Engineer: The target is the tRNA-binding domain of the phenylalanine--tRNA ligase beta subunit from Oceanobacillus iheyensis.

Target: AEKNENIVVGYVETCEKHPDADKLNVTQVSVGEETLQIVCGAPNIAKGQKVAVAKPGAVLPGNMKIKKVKLRGVESNGMICSLQELGLEEKYIPTDIAEGIFVFPEDEDIEVGSKVD

Starting nanobody: AVQLQASGGGFVQPGGSLRLSCAASGFRFSLATMGWFRQAPGKEREFVSAINRRGTSTYYADSVKGRFTISRDNSKNTVYLQMNSLRAEDTATYYCAAGPHSYNPDDDSEAYNYWGQGTQVTVSS

Predicted structure:
């Protein structure tokens, strides 16, 4: 039987420029019991954010499978998702955030490691 | 099941043109970065071009920049590669590929999750 990992809430502990790519950042993202290195190309990624993390093995709405990859030579153990990748239709997404990752509101008490529904 | 069906290859003389098409099904095409890669016999697969989900940003390997143009039609779930001023070194099997848009369009084959079976382009006198 196939196993799909859920999309979970992560906390961006560090965010540093990728050594070989100007538009990529190497992040360390806590998902509760573990921290994942994730390479992210979104313009709005920053330290201190709560984000939606697709772990390796997750299947996104629209049938895109997420796997462990190397991006420009740096390992990425999952993906930080956009609202579109979480299943929200494009027409309902404000244009100023349509090209980046989803960031949970800072005033929302959301538990790191919990499932994103 | 996911399918990426590349077509449009063939034999062409140096200086000629071909247009490749890749029809996609089985995943949400409008959320994918689409790319073209190529592999000549005895060589490693190499990046050719990529286009973001909306078609607003395009990327090209230096060896094809100015000669090849990538485009997409999301209403037809199809990505295209217009190849002009073809050279003998462009001879290869051309593969289309799809990956999640949040990887941000990239020349790294690791960013692509789904791959087509390819179409042959042969440039010879």
């Amino acid at each position: 039987a196939e196993k799909n990992e859920n999309i979970v809430v992560g906390y961006v502990e560090t965010c540093e420029k990728h050594p070989d790519a100007d538009k990529l950042n190497v992040t360390q993202v806590s998902v509760g019991e573990e921290t994942l290195q994730i390479v992210c190309g979104a313009p709005n990624i920053a330290k201190g954010q709560k984000v939606a993390v697709a772990k390796p093995g997750a299947v996104l709405p629209g049938n895109m499978k997420i796997k462990k990859v190397k991006l420009r030579g740096v390992e990425s153990n999952g993906m930080i998702c956009s609202l579109q990748e979480l299943g929200l239709e494009e027409k309902y997404i404000p244009t100023d955030i349509a090209e980046g990752i989803f960031v949970f509101p800072e005033d929302e008490d959301i538990e790191v490691g919990s499932k994103v529904d | 099941a996911v399918q990426l069906q590349a077509s449009g290859g063939g034999f062409v003389q140096p200086g000629g043109s071909l247009r490749l098409s890749c029809a996609a099904s089985g995943f949400r095409f409008s959320l994918a970065t689409m790319g073209w890669f190529r592999q000549a016999p005895g060589k490693e697969r190499e990046f050719v071009s990529a286009i973001n989900r909306r078609g607003t940003s395009t990327y090209y390997a230096d060896s094809v920049k100015g000669r090849f143009t990538i485009s997409r039609d999301n209403s037809k779930n199809t990505v295209y590669l217009q190849m002009n001023s073809l050279r003998a070194e462009d001879t290869a099997t051309y593969y289309c590929a799809a990956g999640p848009h949040s990887y941000n369009p990239d020349d790294d084959s690791e960013a692509y999750n789904y791959w087509g079976q390819g179409t042959q382009v042969t440039v010879s006198s």

Numbering runs sequentially along each chain. What is the site?

Analyst: It combines the target's nonpolar M64, L71 and M79, acidic E85, E90 and E99, and basic R72. The binder's CDR3 covers most of it. Every structure and outcome here is computed, with no measurement behind it.

Engineer: How do G26L, R54H, P100M and S102I rate together for binding?

Analyst: Very harmful, by prediction. No reliable pose emerges. Binder R54 had paired with target E90 and E99, and binder S102 had hydrogen-bonded to target E85, so lost polar contacts may contribute.

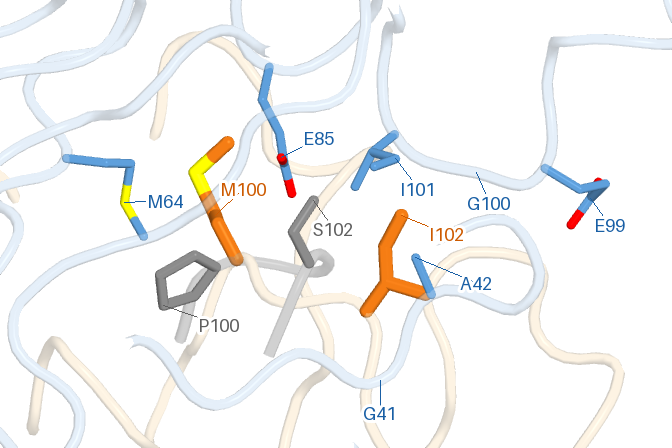
S102I and P100M near target M64 and E85, with old side chains gray, new ones orange and target residues blue. Dashes in these pictures mark polar contacts in a single prediction; a bond that most other predictions lack is treated as absent in the text.

Engineer: Are R53Y and Y112L positive, negative or null for affinity?

Analyst: Strongly negative in prediction, with the pose uncertain. Tyrosine cannot reproduce binder R53's salt bridge from CDR2 to target E90, a possible cost. Binder Y112 only grazed target K67.

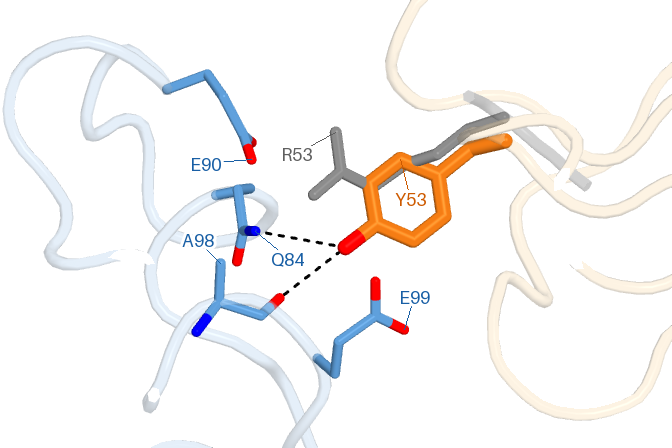
R53Y near target Q84 and E90.

Engineer: Do D106W and Y114L enhance binding?

Analyst: No, predicted binding falls. Tryptophan gives up a salt bridge to target R72. Leucine still rests against target M64 but loses the hydrogen bond to target N63's backbone. Either CDR3 loss could matter.

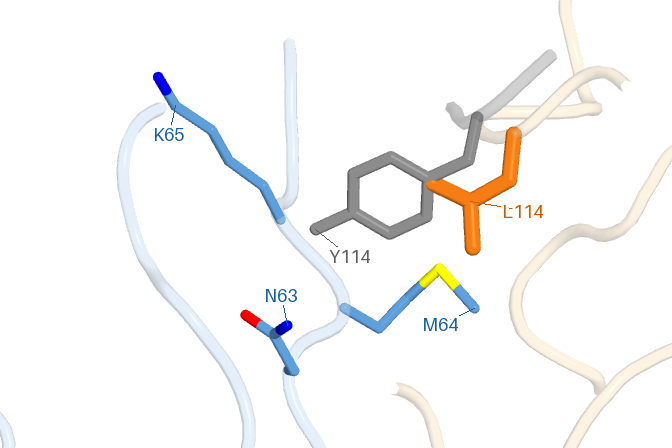
Y114L near target N63 and M64.

Engineer: How would you rate D107Y with E110G?

Analyst: Beneficial, as modelled, and this becomes the working design. Tyrosine lies against target R72 in place of a salt bridge, while glycine removes a scarcely engaged side chain. The pose shifts, bringing binder H101 onto target V69 and L71, so the benefit may be distributed.

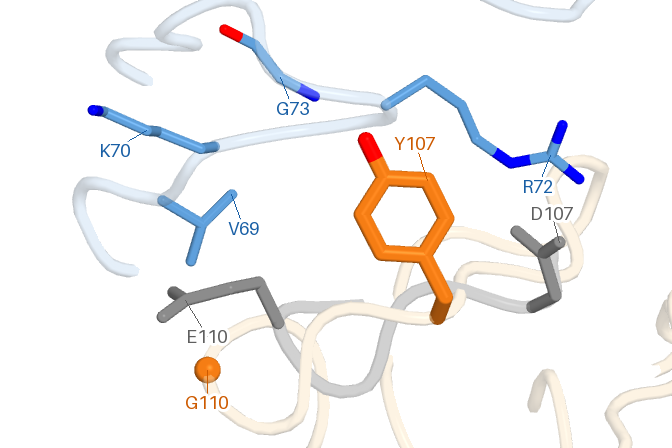
D107Y and E110G near target V69 and R72.

Engineer: Which way do N104I and Y114H move affinity?

Analyst: Upward, in prediction, and both carry forward. Asparagine touched target L24; isoleucine also reaches target V39, C40, G41 and L71, apparently filling a nonpolar pocket. Histidine keeps target N63 and M64 engaged and adds a hydrogen bond to target G62's backbone, though CDR1 loses its bonds nearby.

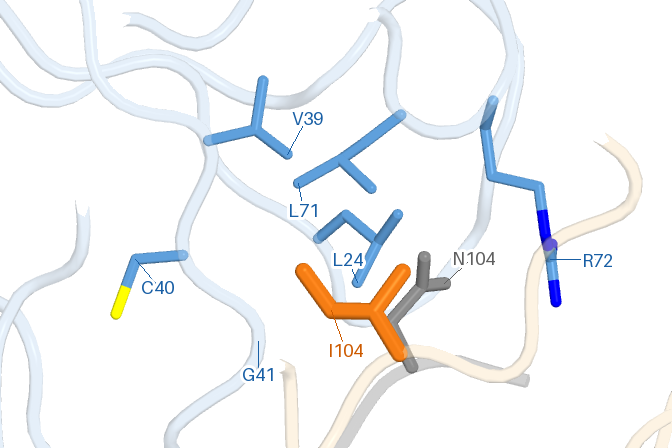
N104I among target L24, V39, C40 and L71.

Engineer: Does adding R53S and S102N strengthen binding?

Analyst: No, computed binding drops sharply. Serine loses the salt bridge to target E90, and the longer asparagine loses the hydrogen bond to target E85. Being polar may not suffice without the appropriate reach.

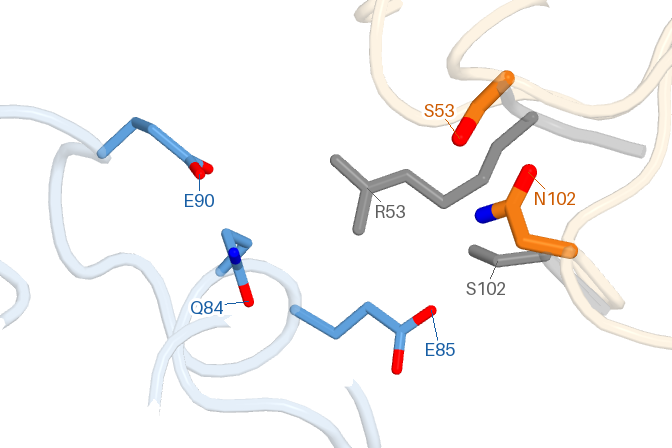
S102N and R53S near target E85 and E90.

Engineer: Rate I104T with N113Q.

Analyst: Harmful, by prediction. The smaller, more polar threonine retains target L24 and L71 but leaves target V39, C40 and G41. Glutamine preserves the contacts with target M64 and K65, which suggests an underfilled pocket is the problem.

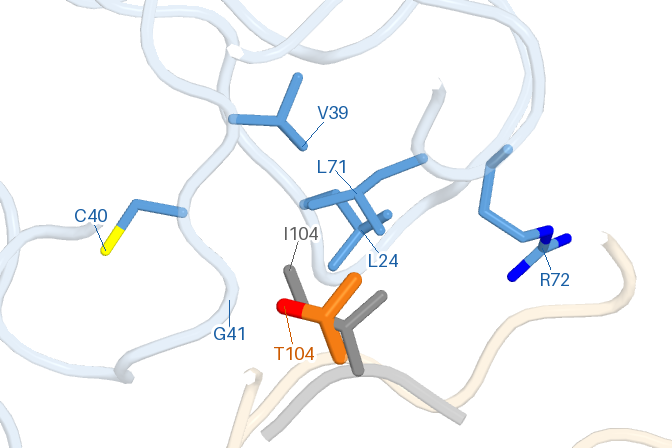
I104T among target L24, V39 and L71.

Engineer: Are Y103G and D106N positive or negative?

Analyst: Heavily negative for expected affinity. Binder Y103 now covers target G41, A42, P43 and G100, and glycine abandons that surface. Asparagine bonds to the target backbone but lacks the charge to pair with target R72. Binder I104 also loses packing, so the neighboring ring may help seat it.

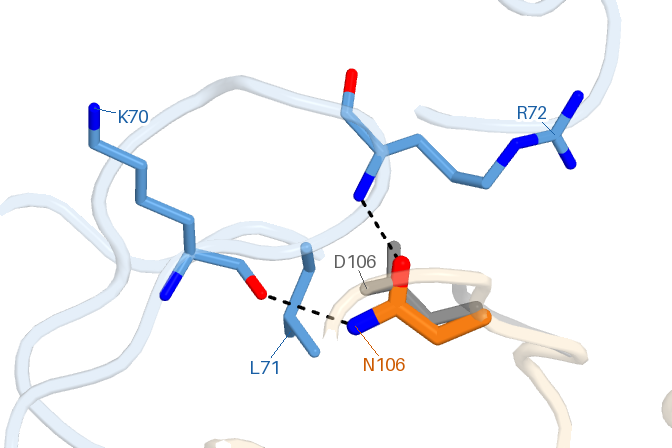
D106N near target K70, L71 and R72.

Engineer: Do G26S, R28A, Y59F and D108G enhance binding?

Analyst: No, it is predicted to be much weaker. In CDR1, alanine loses arginine's hydrogen bond to target Q84's backbone. The pose shifts, and the binder's ring at 59 moves from target R72 to K23. The individual effects cannot be separated.

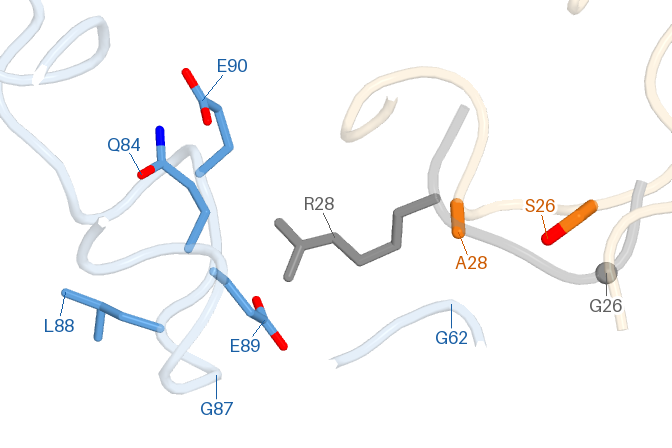
R28A and G26S near target G62 and Q84.

Engineer: How do R54N and N113R rate?

Analyst: Very harmful, as computed, with no dependable pose. Asparagine removes the charge that paired with target E99. Arginine at 113 may crowd target M64 or be repelled by target K65.

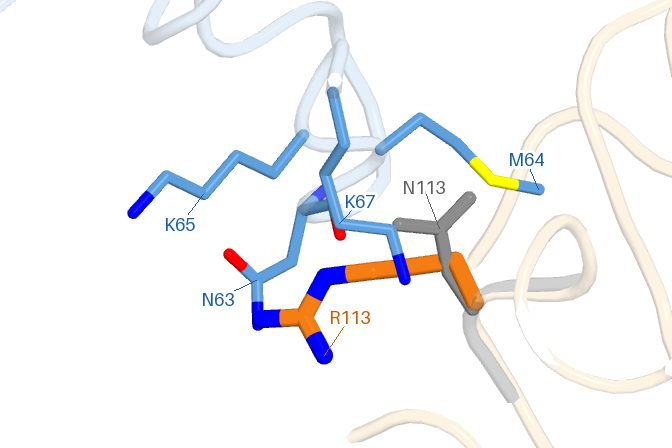
N113R laid onto the earlier design's pose, near target M64 and K65.

Engineer: What is the effect of H101V and S102K on affinity?

Analyst: Strongly negative, the prediction says, and the placement is unresolved. Binder H101 had rested on target L71 and M79, while binder S102 bonded to target E85. Lysine complements that acid in charge but may be too long.

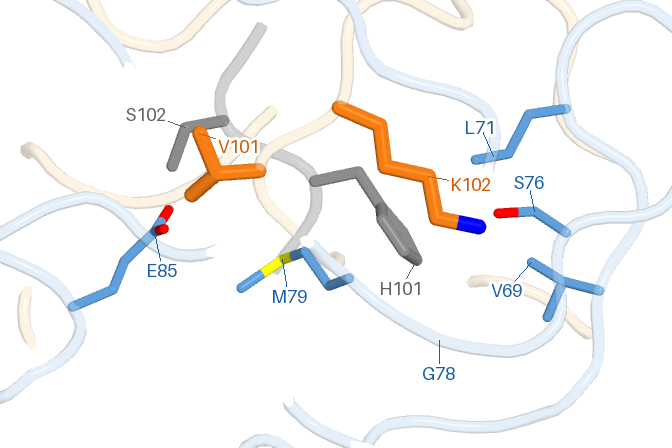
H101V and S102K laid onto the earlier design's pose, near target L71, M79 and E85.

Engineer: Does G99Y with I104F improve binding?

Analyst: No, modelled binding is far poorer, without a trustworthy pose. Phenylalanine may overfill isoleucine's pocket, or tyrosine may distort CDR3 where glycine just brushed target M64.

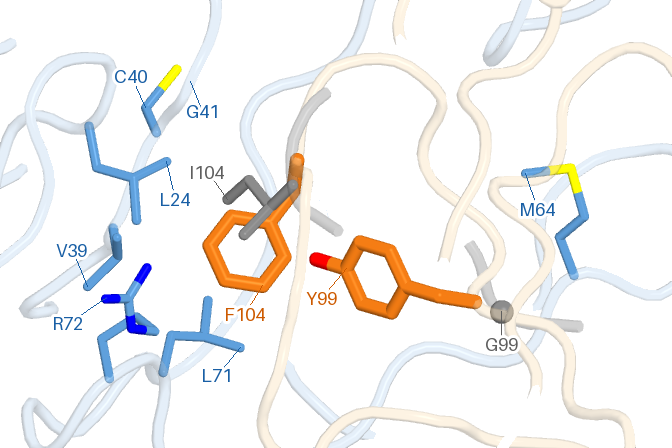
I104F and G99Y near target L24, V39 and M64.

Engineer: Rate Y59D with H114L.

Analyst: Very harmful, in prediction. Aspartate trades packing against target R72 for a salt bridge. Leucine keeps target M64 but cannot make histidine's hydrogen bonds to the target backbone at G62 and N63. Both designs with leucine here lose ground, suggesting those bonds matter.

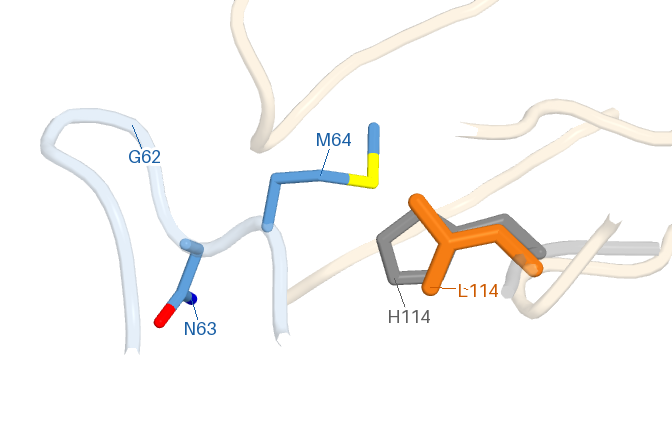
H114L near target G62, N63 and M64.

Engineer: Are R54S and P100L positive, negative or null?

Analyst: Sharply negative for predicted affinity. Serine loses the salt bridge to target E99, and leucine holds target M64 but not I66. The pose shifts and binder S102 loses its bond to target E85, perhaps because proline's rigidity had organized the loop.

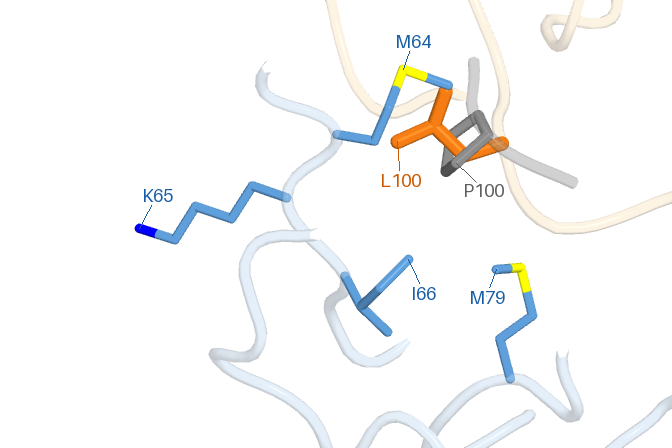
P100L near target M64 and I66.

Engineer: Do A111Y and N113I enhance binding?

Analyst: No, expected binding falls a long way. Tyrosine finds no lasting partner, and isoleucine loses asparagine's packing against target M64 and its bond to target K65's backbone. The added bulk may disturb CDR3, since binder H101 and D106 also lose contacts.

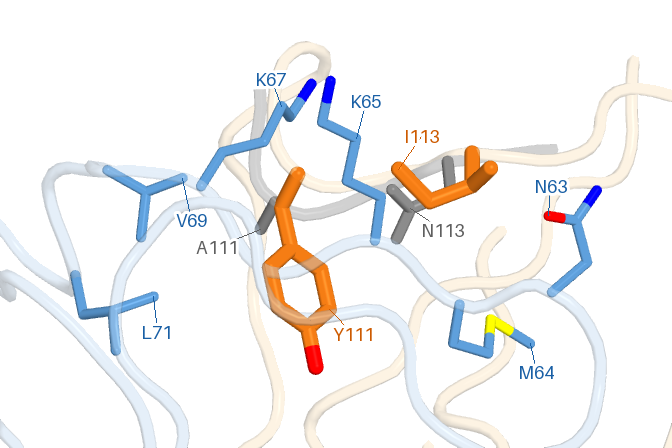
N113I and A111Y near target M64, K65 and V69.

Engineer: How do R53H and P100D rate?

Analyst: Very harmful, as modelled, with no settled pose. Aspartate would put charge where proline met the nonpolar target M64 and I66, and mostly neutral histidine is unlikely to retain the salt bridge to target E90.

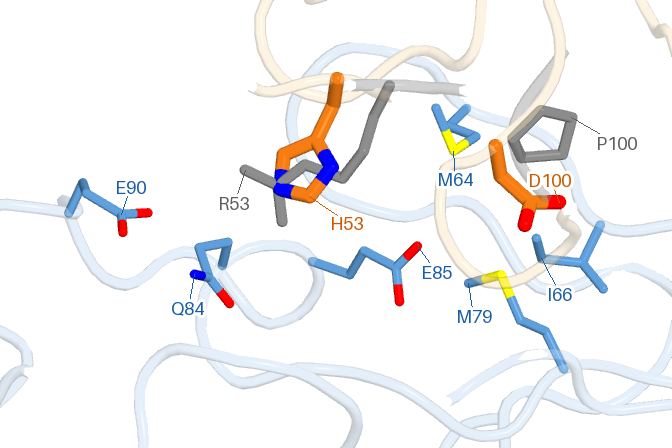
P100D and R53H near target M64, I66 and E90.

Engineer: Which way do R53K, T56D, G110L and N113S move affinity?

Analyst: The predicted effect is positive, and all four join the working design. Neither lysine nor aspartate holds a stable contact, so the bridge to target E90 goes. Leucine keeps glycine's backbone bond to target K67, and serine retains target M64 but drops the bond to target K65. Binder Y103 gains a hydrogen bond to target E99, but the contacts don't clearly explain the improvement.

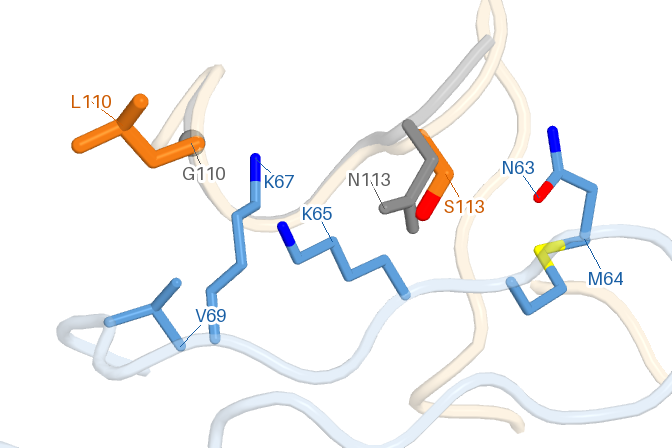
N113S and G110L near target M64, K65 and K67.

Engineer: Does H101S with Y103F strengthen binding?

Analyst: No, computed binding is much weaker. Serine no longer reaches target L71 and M79. Phenylalanine still covers target G41 and A42 but, lacking the hydroxyl, loses the hydrogen bonds to target E99 and G100. Either loss could be responsible.

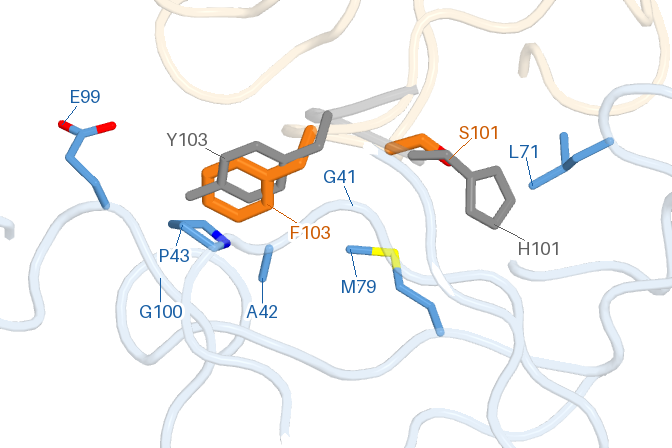
Y103F and H101S near target L71, M79, E99 and G100.

Engineer: Which design comes out best overall?

Analyst: The one carrying R53K, T56D, N104I, D107Y, E110L, N113S and Y114H. It is predicted to bind far better than the start, with a confidently modelled interface.

Its sequence: AVQLQASGGGFVQPGGSLRLSCAASGFRFSLATMGWFRQAPGKEREFVSAINKRGDSTYYADSVKGRFTISRDNSKNTVYLQMNSLRAEDTATYYCAAGPHSYIPDYDSLAYSHWGQGTQVTVSS

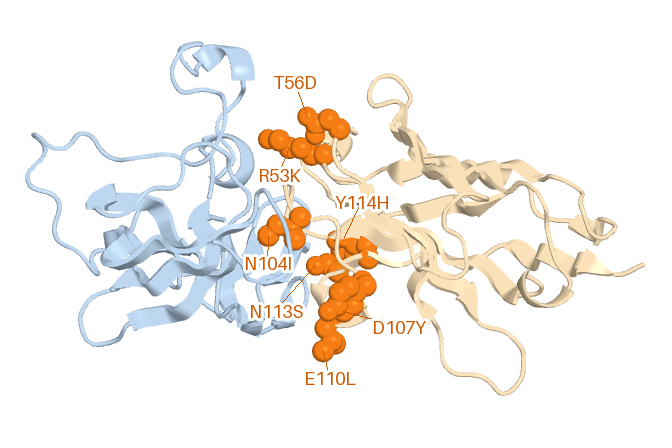
The final complex, with the target pale blue, the binder pale orange and side chains that differ from the start as orange spheres.

Engineer: What does this target want from a binder?

Analyst: The mutations came in groups, so each preference is inferred. The predictions favor a closely fitted binder CDR3: proline at 100 against target M64 and I66, histidine at 101 on target L71 and M79, a small hydroxyl at 102 for target E85, tyrosine at 103 for both packing and hydrogen bonding, and isoleucine at 104 in the pocket around target L24, V39 and C40.

Around that core, they favor binder D106 and Y107 beside target R72, a hydrogen-bonding ring at 114 for the target backbone near N63, and binder R54 opposite target E99. The salt bridge from binder position 53 appears dispensable, although only the design keeping a positive charge there improves. They disfavor charge at binder position 100, extra bulk at 99, 102 or 111, a polar or oversized residue at 104, and nonpolar replacements for the hydrogen-bonding groups at 103 and 114.